# Designing a helical binder against a mixed greasy and polar strand surface

The target is the DUF6916 domain-containing protein from Paenibacillus. The site poses a familiar chemical problem: greasy side chains on neighboring strands are interleaved with amides and hydroxyls. A binder must cover the first without stranding the second. Everything said here about structure or binding was computed; none of it was observed at the bench.

Target sequence: MNSYSEAVLLQESSFQLPTSLGEPLILKVKEVKDKGSNDMIEQFSLLLEGPLNVPIQQGLYELLHEKLGSVQWLLVPIARGTEGFVYEVVFNLLKSTQ

Starting binder, a 70-residue minibinder: MTQREAFAEAVIRRMGEDIPKVRRTVEMLVEGYMELHAEEFAKGISPDSPEGERIVDILLQSAKQELAAQ

Folding the sequences together gives this model.
Amino acid sequence: MNSYSEAVLLQESSFQLPTSLGEPLILKVKEVKDKGSNDMIEQFSLLLEGPLNVPIQQGLYELLHEKLGSVQWLLVPIARGTEGFVYEVVFNLLKSTQ
Amino acid sequence: MTQREAFAEAVIRRMGEDIPKVRRTVEMLVEGYMELHAEEFAKGISPDSPEGERIVDILLQSAKQELAAQ
Repeated sequence: MNSYSEAVLLQESSFQLPTSLGEPLILKVKEVKDKGSNDMIEQFSLLLEGPLNVPIQQGLYELLHEKLGSVQWLLVPIARGTEGFVYEVVFNLLKSTQ
Repeated sequence: MTQREAFAEAVIRRMGEDIPKVRRTVEMLVEGYMELHAEEFAKGISPDSPEGERIVDILLQSAKQELAAQ
């Protein structure tokens, strides 16, 4: 993940979270939030929606994506939506200094 | 110890490696994050608090991703 523009391309795609007890959990990218920037960093986040029957605790998880392959991201549960639990993945990217 | 320094030390401790490249990366991320969220940090967040630990976790993963991209 190298930019907000790259993240926006993931809108409506899905990640799989492997489980030891059954089928992988499906996490759908419902929103990509621009959280601002300054001279030093750019901050944005992905909001992922997962099934209500399997709540996911905060932690570092391996996620699988058709385009990105395997990633290890910190999932932070932030809400319960109408169709699923919502998790946030926050990115802080250093800006190049000229 | 300033708040910025406390957060940087907390992230570096979790990294398990304190070399100049790692330290520079962590310090830039901490400073940038704290400036972006200056109003929140004005209340004085400790890296040992629950809120502080979440921020340290986020910055730790950011630092690992930055260093891996090199």

Two binder helices did most of the work in the starting model. Helix 2 placed Met28, Leu29, Glu31 and Leu36 against the target, with Met28 and Glu31 on target Met40. The backbone of binder Gly32 hydrogen-bonded to target Asn38. Helix 4 contributed Ile58, Gln61, Ser62 and Glu66, which faced target Val90, Leu60, Asn92 and Leu94 respectively. Each round below mutated the best design so far, called the incumbent.

## Round 1: Arg54→Glu

Binder Arg54, on helix 4, made only marginal contact with target Gln58 and Val76. The mutation reversed its charge. The predicted status of Arg54→Glu was affinity diminished versus the incumbent, so the starting design stayed. Glu54 had no steady target contact, although binder Gln65 newly touched target Phe91. Glutamate is shorter than arginine as well as oppositely charged, which may be why the contact was lost.

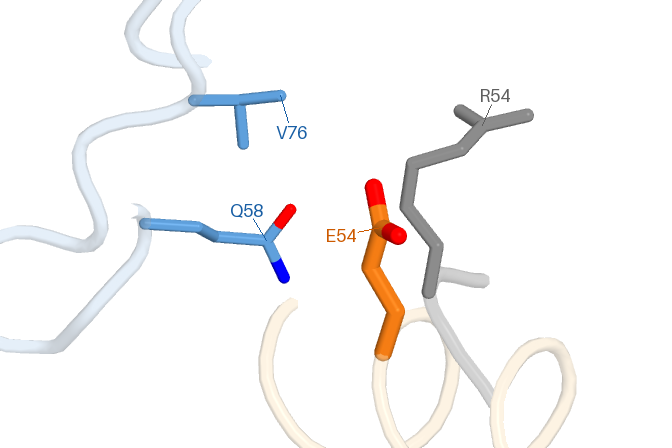
Arg54→Glu, with the old side chain in gray, the new one in orange and target residues Gln58 and Val76 in blue. Each close-up shows one of several predicted models, with close polar atoms joined by dashes; the discussion ignores those that don't recur across predictions.

## Round 2: Met28→Ile

Binder Met28, on helix 2, lay against target Met40 and Leu94. The mutation exchanged one hydrophobic side chain for another. The model's call was better, and Ile28 was carried forward. It kept both contacts, while binder Glu35 now reached target Met40 and binder Leu36 reached target Asn38. The gain probably reflects preserved greasy contact plus these neighboring additions.

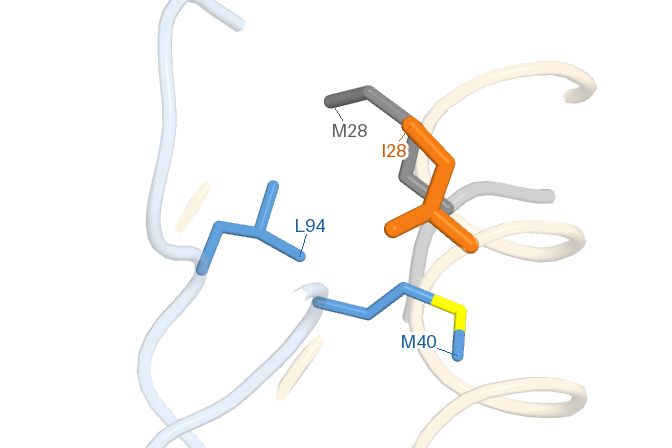
Met28→Ile beside target residues Met40 and Leu94.

## Round 3: Glu31→Lys, Leu36→Ala and Leu59→Phe

On helix 2, binder Glu31 touched target Met40, and Leu36 covered target Gly36, Ser37, Asn38, Ile41 and Gln43. Leu59, on helix 4, only grazed target Asn92. With all three mutations, the predicted association seemed to deteriorate badly, and the incumbent stayed. The model could not place the variant reliably, so no new contacts can be read. Losing leucine's bulk at 36 may have contributed, but the round cannot separate the three changes.

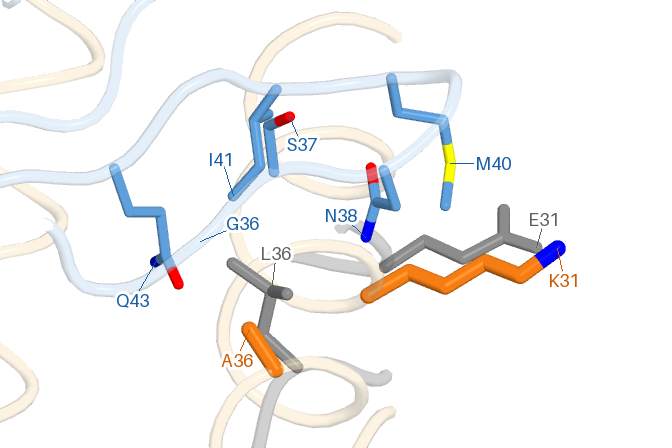
Leu36→Ala and Glu31→Lys near target residues Gly36, Ser37, Asn38, Met40, Ile41 and Gln43.

## Round 4: Leu29→Thr

Binder Leu29, on helix 2, sat against target Asn92 and Leu94. This single mutation put a smaller, partly polar side chain there. The predicted outcome was a large loss of affinity, and Leu29 was retained. No trustworthy pose emerged for Thr29. Since nothing else changed, the loss belongs to this position, plausibly because threonine offers less hydrophobic surface.

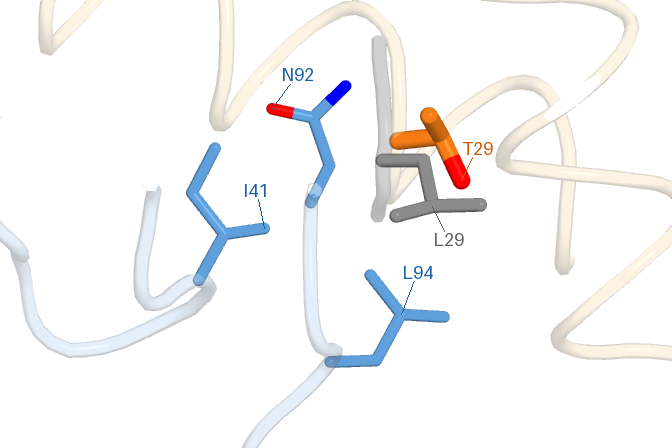
Leu29→Thr near target residues Ile41, Asn92 and Leu94.

## Round 5: Leu29→Tyr, Leu36→Ile and Ser62→Asn

Binder Leu29 again faced target Asn92 and Leu94, and Leu36 covered the stretch from target Gly36 to Gln43. Ser62, on helix 4, hydrogen-bonded to target Asn92. The predicted status of the trio was affinity greatly diminished versus the incumbent, which remained in place. Again the interface was too uncertain to interpret. All three replacements altered side-chain size or shape at contact positions, but none can be singled out.

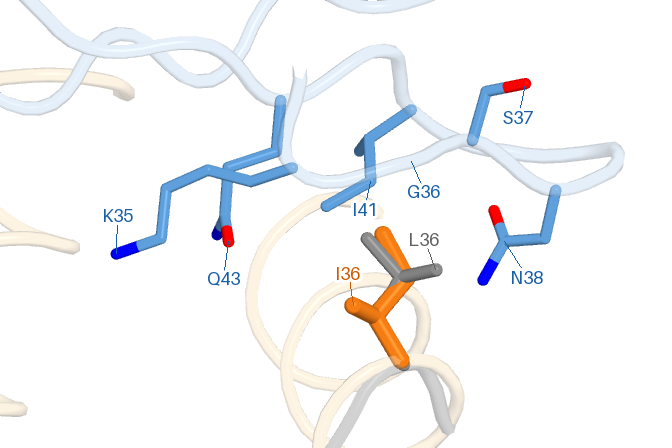
Leu36→Ile, laid onto the earlier design's pose, near target residues Lys35, Gly36, Ser37, Asn38, Ile41 and Gln43.

## Round 6: Tyr33→Phe, Leu36→Met and Gln61→Leu

Binder Tyr33, on helix 2, skimmed target Ile41, Gln43 and Asn92. Leu36 held its usual patch, and Gln61, on helix 4, touched target Leu60. The call on the combination was much worse, by prediction, and it was dropped. Phe33 contacted target Asn92, Leu61 kept target Leu60, and Met36 lost only target Asn38. Changes that small do not explain so large a drop.

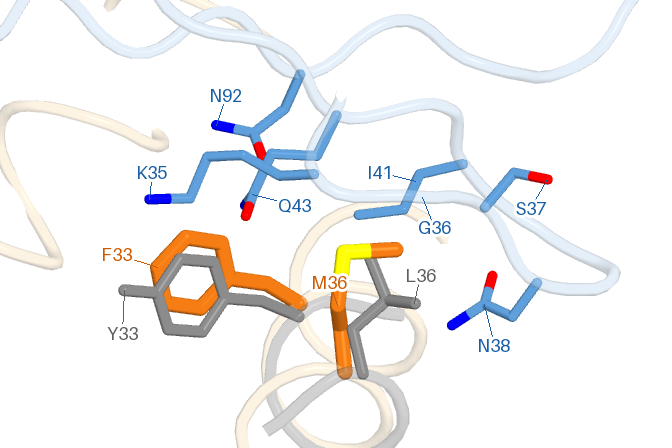
Leu36→Met and Tyr33→Phe near target residues Lys35, Gly36, Ser37, Asn38, Ile41, Gln43 and Asn92.

## Round 7: Ile28→Glu, Arg54→Lys and Ser62→Thr

Binder Ile28 lay on target Met40 and Leu94, Arg54 on target Val76, and Ser62 hydrogen-bonded to target Asn92. With these mutations, predicted binding to the target seemed to deteriorate sharply, leaving the incumbent unchanged. The variant had no dependable pose. Three contact positions changed together, so the contacts cannot say which mutation was responsible.

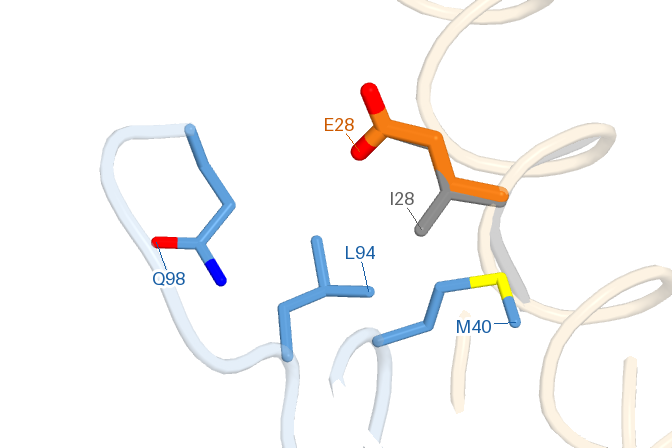
Ile28→Glu, laid onto the earlier design's pose, near target residues Met40, Leu94 and Gln98.

## Round 8: Phe41→Met

Binder Phe41, on helix 3, had no steady contact with the target. The mutation replaced an aromatic ring with a flexible thioether chain. The predicted outcome was a loss of affinity, and Phe41 stayed. Met41 did not touch the target either, but binder Leu36 lost target Asn38. An indirect effect through the binder's own packing is possible, though the contacts do not establish one.

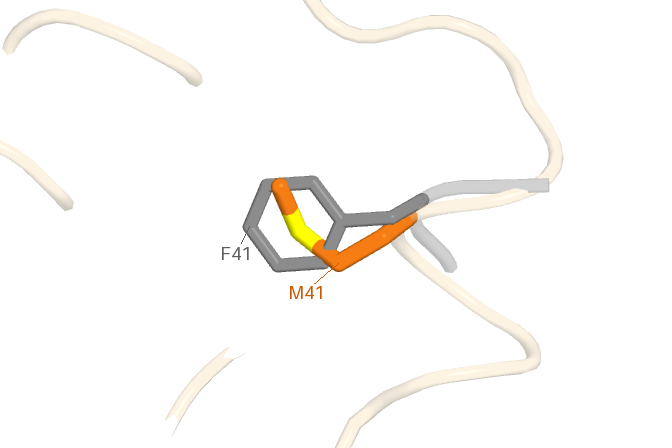
Phe41→Met, with no target residue close enough to be drawn.

## Round 9: His37→Asn and Gln61→Phe

Binder His37, in the loop after helix 2, hydrogen-bonded to target Gln43, while Gln61 touched target Leu60. The predicted status of the pair was affinity improved over the incumbent, and both mutations were carried forward. Asn37 kept only a glancing contact with target Gln43. Phe61 covered target Leu60, Trp73, Leu74, Val89 and Phe91. Binder Tyr33 gained target Asn92, and the side chain of Gln65 hydrogen-bonded to the backbone of target Gln72. The new aromatic surface is a likely contributor, but the two mutations were not tested apart.

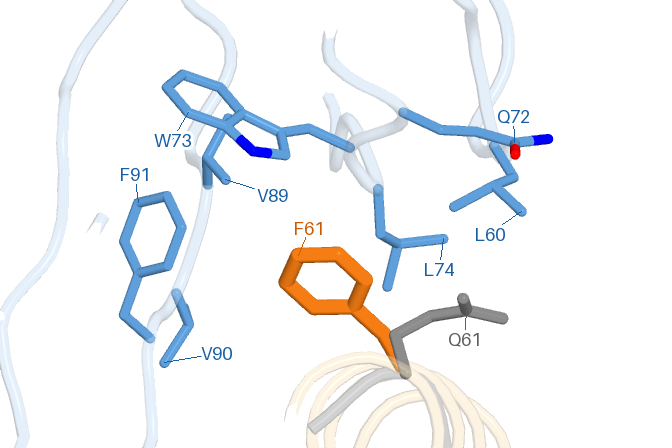
Gln61→Phe near target residues Leu60, Gln72, Trp73, Leu74, Val89, Val90 and Phe91.

## Round 10: Leu36→Ala

Binder Leu36 covered target Gly36, Ser37, Asn38 and Ile41. Here its truncation was tested alone. The call was worse, again a prediction, and Leu36 was kept. Ala36 retained only a faint contact with target Asn38. The simplest inference is that a methyl group is too small to cover this patch.

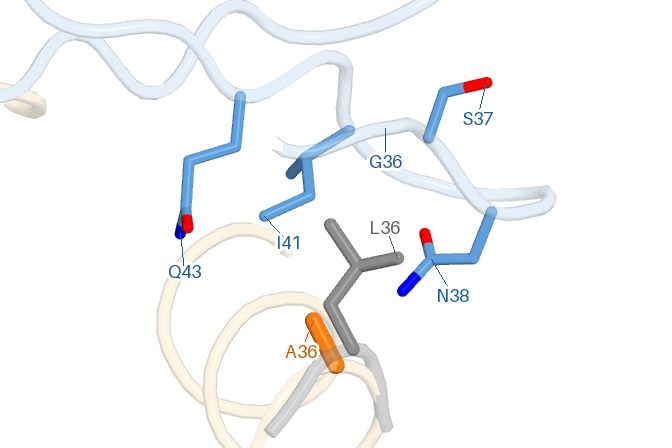
Leu36→Ala near target residues Gly36, Ser37, Asn38, Ile41 and Gln43.

## Round 11: Arg54→Lys, Ile58→Val and Phe61→Glu

These three mutations all lay on binder helix 4. Arg54 touched target Val76, Ile58 touched target Val90, and Phe61 covered its five-residue greasy patch. With them, modelled association seemed to deteriorate severely, and the incumbent stood. Lys54 brushed target Gln58, and Val58 held target Val90. Glu61 kept only target Leu60 and Leu74, and Gln65 lost its hydrogen bond to the backbone of target Gln72. A charged side chain suits greasy neighbors poorly, which may account for part of the loss.

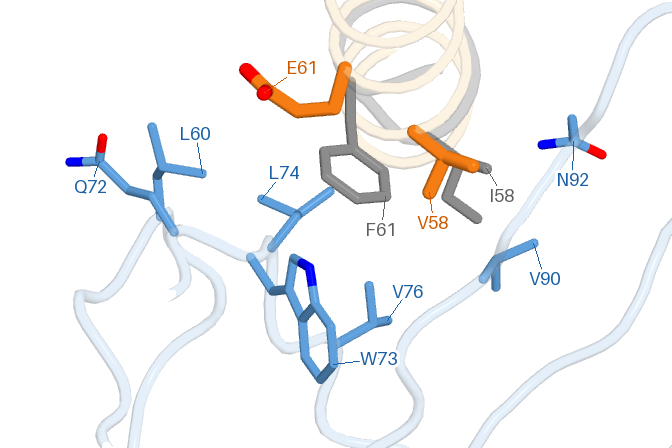
Phe61→Glu and Ile58→Val near target residues Leu60, Gln72, Trp73, Leu74, Val76, Val90 and Asn92.

## Round 12: Glu31→Ala, Ile58→Leu and Glu66→Met

Binder Glu31 touched target Met40, and Ile58 touched target Val90. Glu66, late in helix 4, packed against target Leu94 and hydrogen-bonded to its backbone through the side chain. The predicted outcome was a loss of affinity, and none of the three was kept. Ala31 still met target Met40, Leu58 added target Leu74, and Met66 spread over target Asn92, Leu93 and Leu94. Binder Leu29, Tyr33 and Glu35 each lost a contact. Methionine cannot replace glutamate's hydrogen bond, a plausible but unisolated cost.

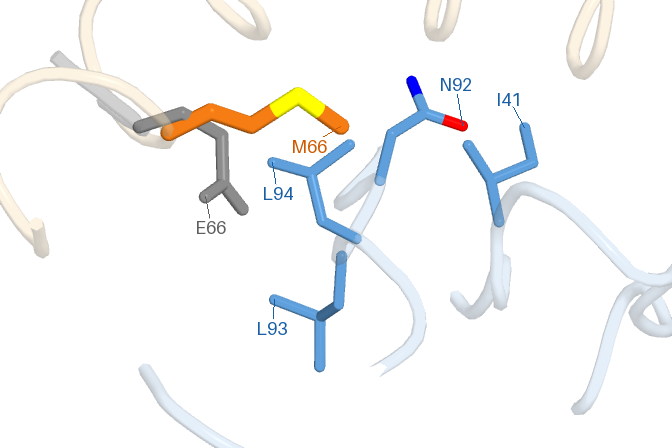
Glu66→Met near target residues Ile41, Asn92, Leu93 and Leu94.

## Round 13: Ile28→Val, Glu35→Met and Ser62→Asp

Binder Ile28 contacted target Met40 and Leu94, Glu35 contacted Met40, and Ser62 hydrogen-bonded to target Asn92. The predicted status was affinity strongly diminished versus the incumbent, which was retained. Val28 and Met35 kept their contacts. Asp62 even gained target Phe91 and a hydrogen bond to the backbone of target Asn92, while binder Arg54 lost target Val76. The contact list does not explain the size of this loss.

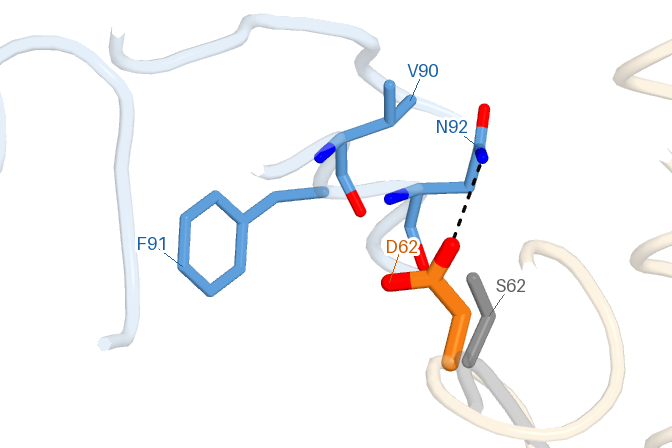
Ser62→Asp near target residues Val90, Phe91 and Asn92.

## Round 14: Met34→Ile

Binder Met34 sat on helix 2 without steady target contact. The mutation kept the side chain hydrophobic. The model's call was no real difference, and Met34 stayed. Ile34 did not touch the target either, which fits a position with little direct part in the interface.

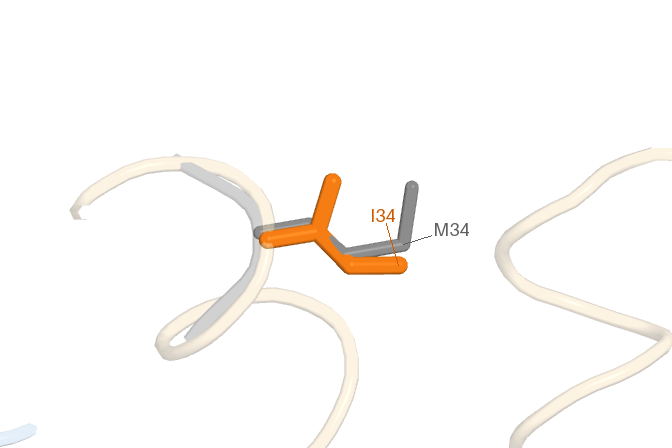
Met34→Ile, with no target residue close enough to be drawn.

## Round 15: Thr25→Val, Tyr33→Met and Phe61→Thr

On helix 2, binder Thr25 grazed target Leu94 and Tyr33 touched target Asn92. On helix 4, Phe61 covered its greasy patch. With the three mutations, predicted association seemed to deteriorate, and the incumbent held. Val25 met target Leu94 more firmly, and Asn37 gained a hydrogen bond to target Gln43. However, Met33 made only weak contacts, Thr61 kept just target Leu74, and Glu66 lost its hydrogen bond to the backbone of target Leu94. The smaller side chain at 61 probably contributed, though it was not tested alone.

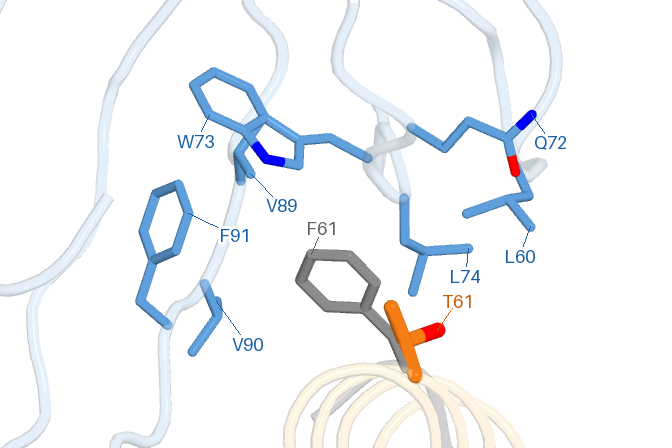
Phe61→Thr near target residues Leu60, Gln72, Trp73, Leu74, Val89, Val90 and Phe91.

## Round 16: Arg14→Glu, Ile28→Glu and Phe41→Met

Binder Arg14, on helix 1, and Phe41, on helix 3, had no steady target contact. Ile28 lay on target Met40 and Leu94. The predicted outcome was a gain of affinity, and all three mutations were carried forward. Glu28 kept both contacts and added a hydrogen bond to target Ser96, while binder Glu66 gained one to target Thr97. Tyr33 and Glu35 each lost a contact. The new polar pairings may have helped, but the credit remains shared.

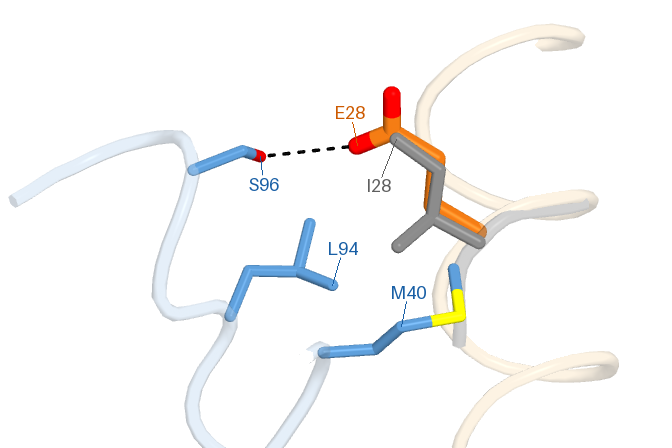
Ile28→Glu near target residues Met40, Leu94 and Ser96.

## Round 17: Glu31→Asp and Leu36→Phe

Binder Glu31 touched target Met40, and Leu36 covered target Gly36 through Ile41 and Gln43. The predicted status of the pair was affinity diminished versus the incumbent, which stayed. Asp31 kept its contact, and Phe36 even added target Lys35. Elsewhere, binder Glu28 lost target Met40 and Phe61 lost target Leu60. The bulkier ring may have disturbed those neighbors, but this is uncertain.

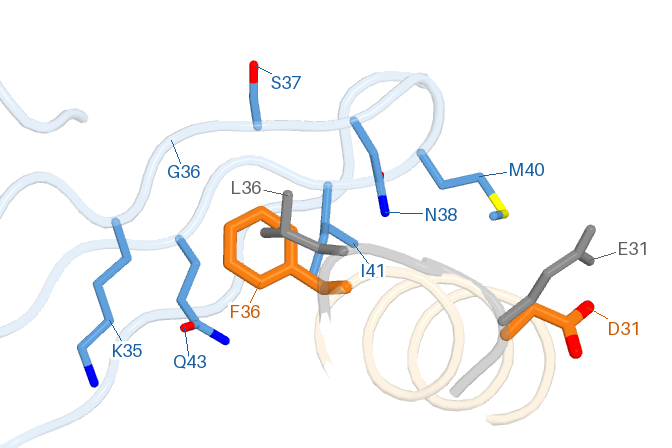
Leu36→Phe and Glu31→Asp near target residues Lys35, Gly36, Ser37, Asn38, Met40, Ile41 and Gln43.

## Round 18: Leu36→Gln, Arg54→Lys and Glu66→Asp

Binder Leu36 held its familiar patch and Arg54 touched target Val76. Glu66 packed on target Leu94, with side-chain hydrogen bonds to that residue's backbone and to target Thr97. The call was much worse, as a prediction, and the incumbent survived. No reliable pose was available. A polar side chain at 36 and a shorter acid at 66 are both plausible liabilities, but they cannot be separated.

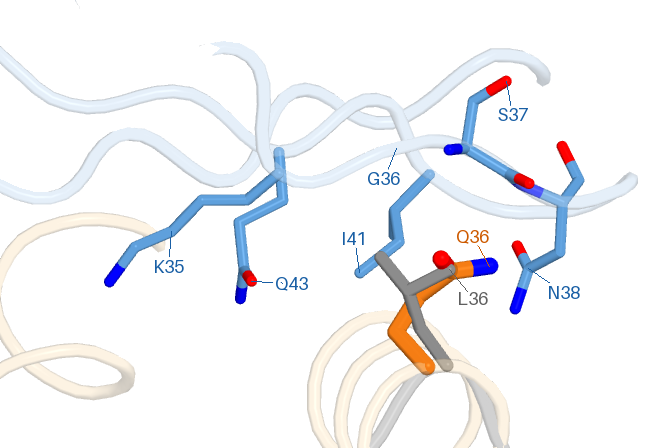
Leu36→Gln, laid onto the earlier design's pose, near target residues Lys35, Gly36, Ser37, Asn38, Ile41 and Gln43.

## The final design

The best design was the incumbent set in round 16, predicted to bind far better than the start. It carries Arg14→Glu, Met28→Glu, His37→Asn, Phe41→Met and Gln61→Phe.

Final binder sequence: MTQREAFAEAVIREMGEDIPKVRRTVEELVEGYMELNAEEMAKGISPDSPEGERIVDILLFSAKQELAAQ

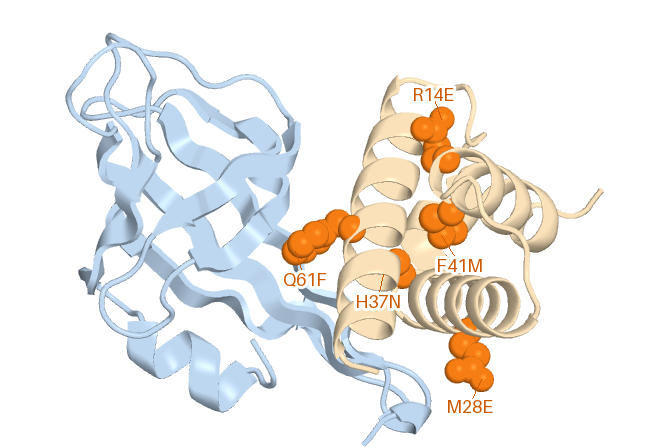
The whole final complex, with the target in pale blue, the binder in pale orange and the side chains that differ from the start as orange spheres.

## What this target wants from a binder

The predictions favor a hydrophobic core on binder helix 2. Leucine at 29 is the safest choice beside target Asn92 and Leu94: threonine alone was costly, and tyrosine failed in company. Leucine at 36 suits the patch from target Gly36 to Gln43. Alanine alone was worse there, and isoleucine, methionine, phenylalanine and glutamine all appeared in losing combinations.

On helix 4, a large aromatic at 61 is favored over target Leu60, Trp73, Leu74, Val89 and Phe91, though phenylalanine arrived together with Asn37. Glutamate and threonine there covered less of the patch, and both belonged to losing sets. Keeping Ile58 on target Val90 is prudent, but its valine and leucine replacements were never isolated.

The polar rim needs matched partners. Ser62 pairs with target Asn92, and Glu66 with target Thr97 and the backbone of target Leu94. Every set that replaced either residue lost, though always alongside other changes. At 28, isoleucine improved on methionine by itself. Glutamate can reach target Ser96, but it appeared in one losing and one winning combination, so its value depends on context or companions.

Arg54 is worth keeping: glutamate alone was worse, and lysine appeared only in losing sets. Glu31 also has no successful replacement, although none was tested alone. Residues away from the target deserve care too. Met34→Ile was neutral, whereas Phe41→Met was worse alone and later part of a winning trio. Above all, the predictions advise against shrinking the greasy contacts at 29 and 36, and against judging a mutation by its number of contacts alone.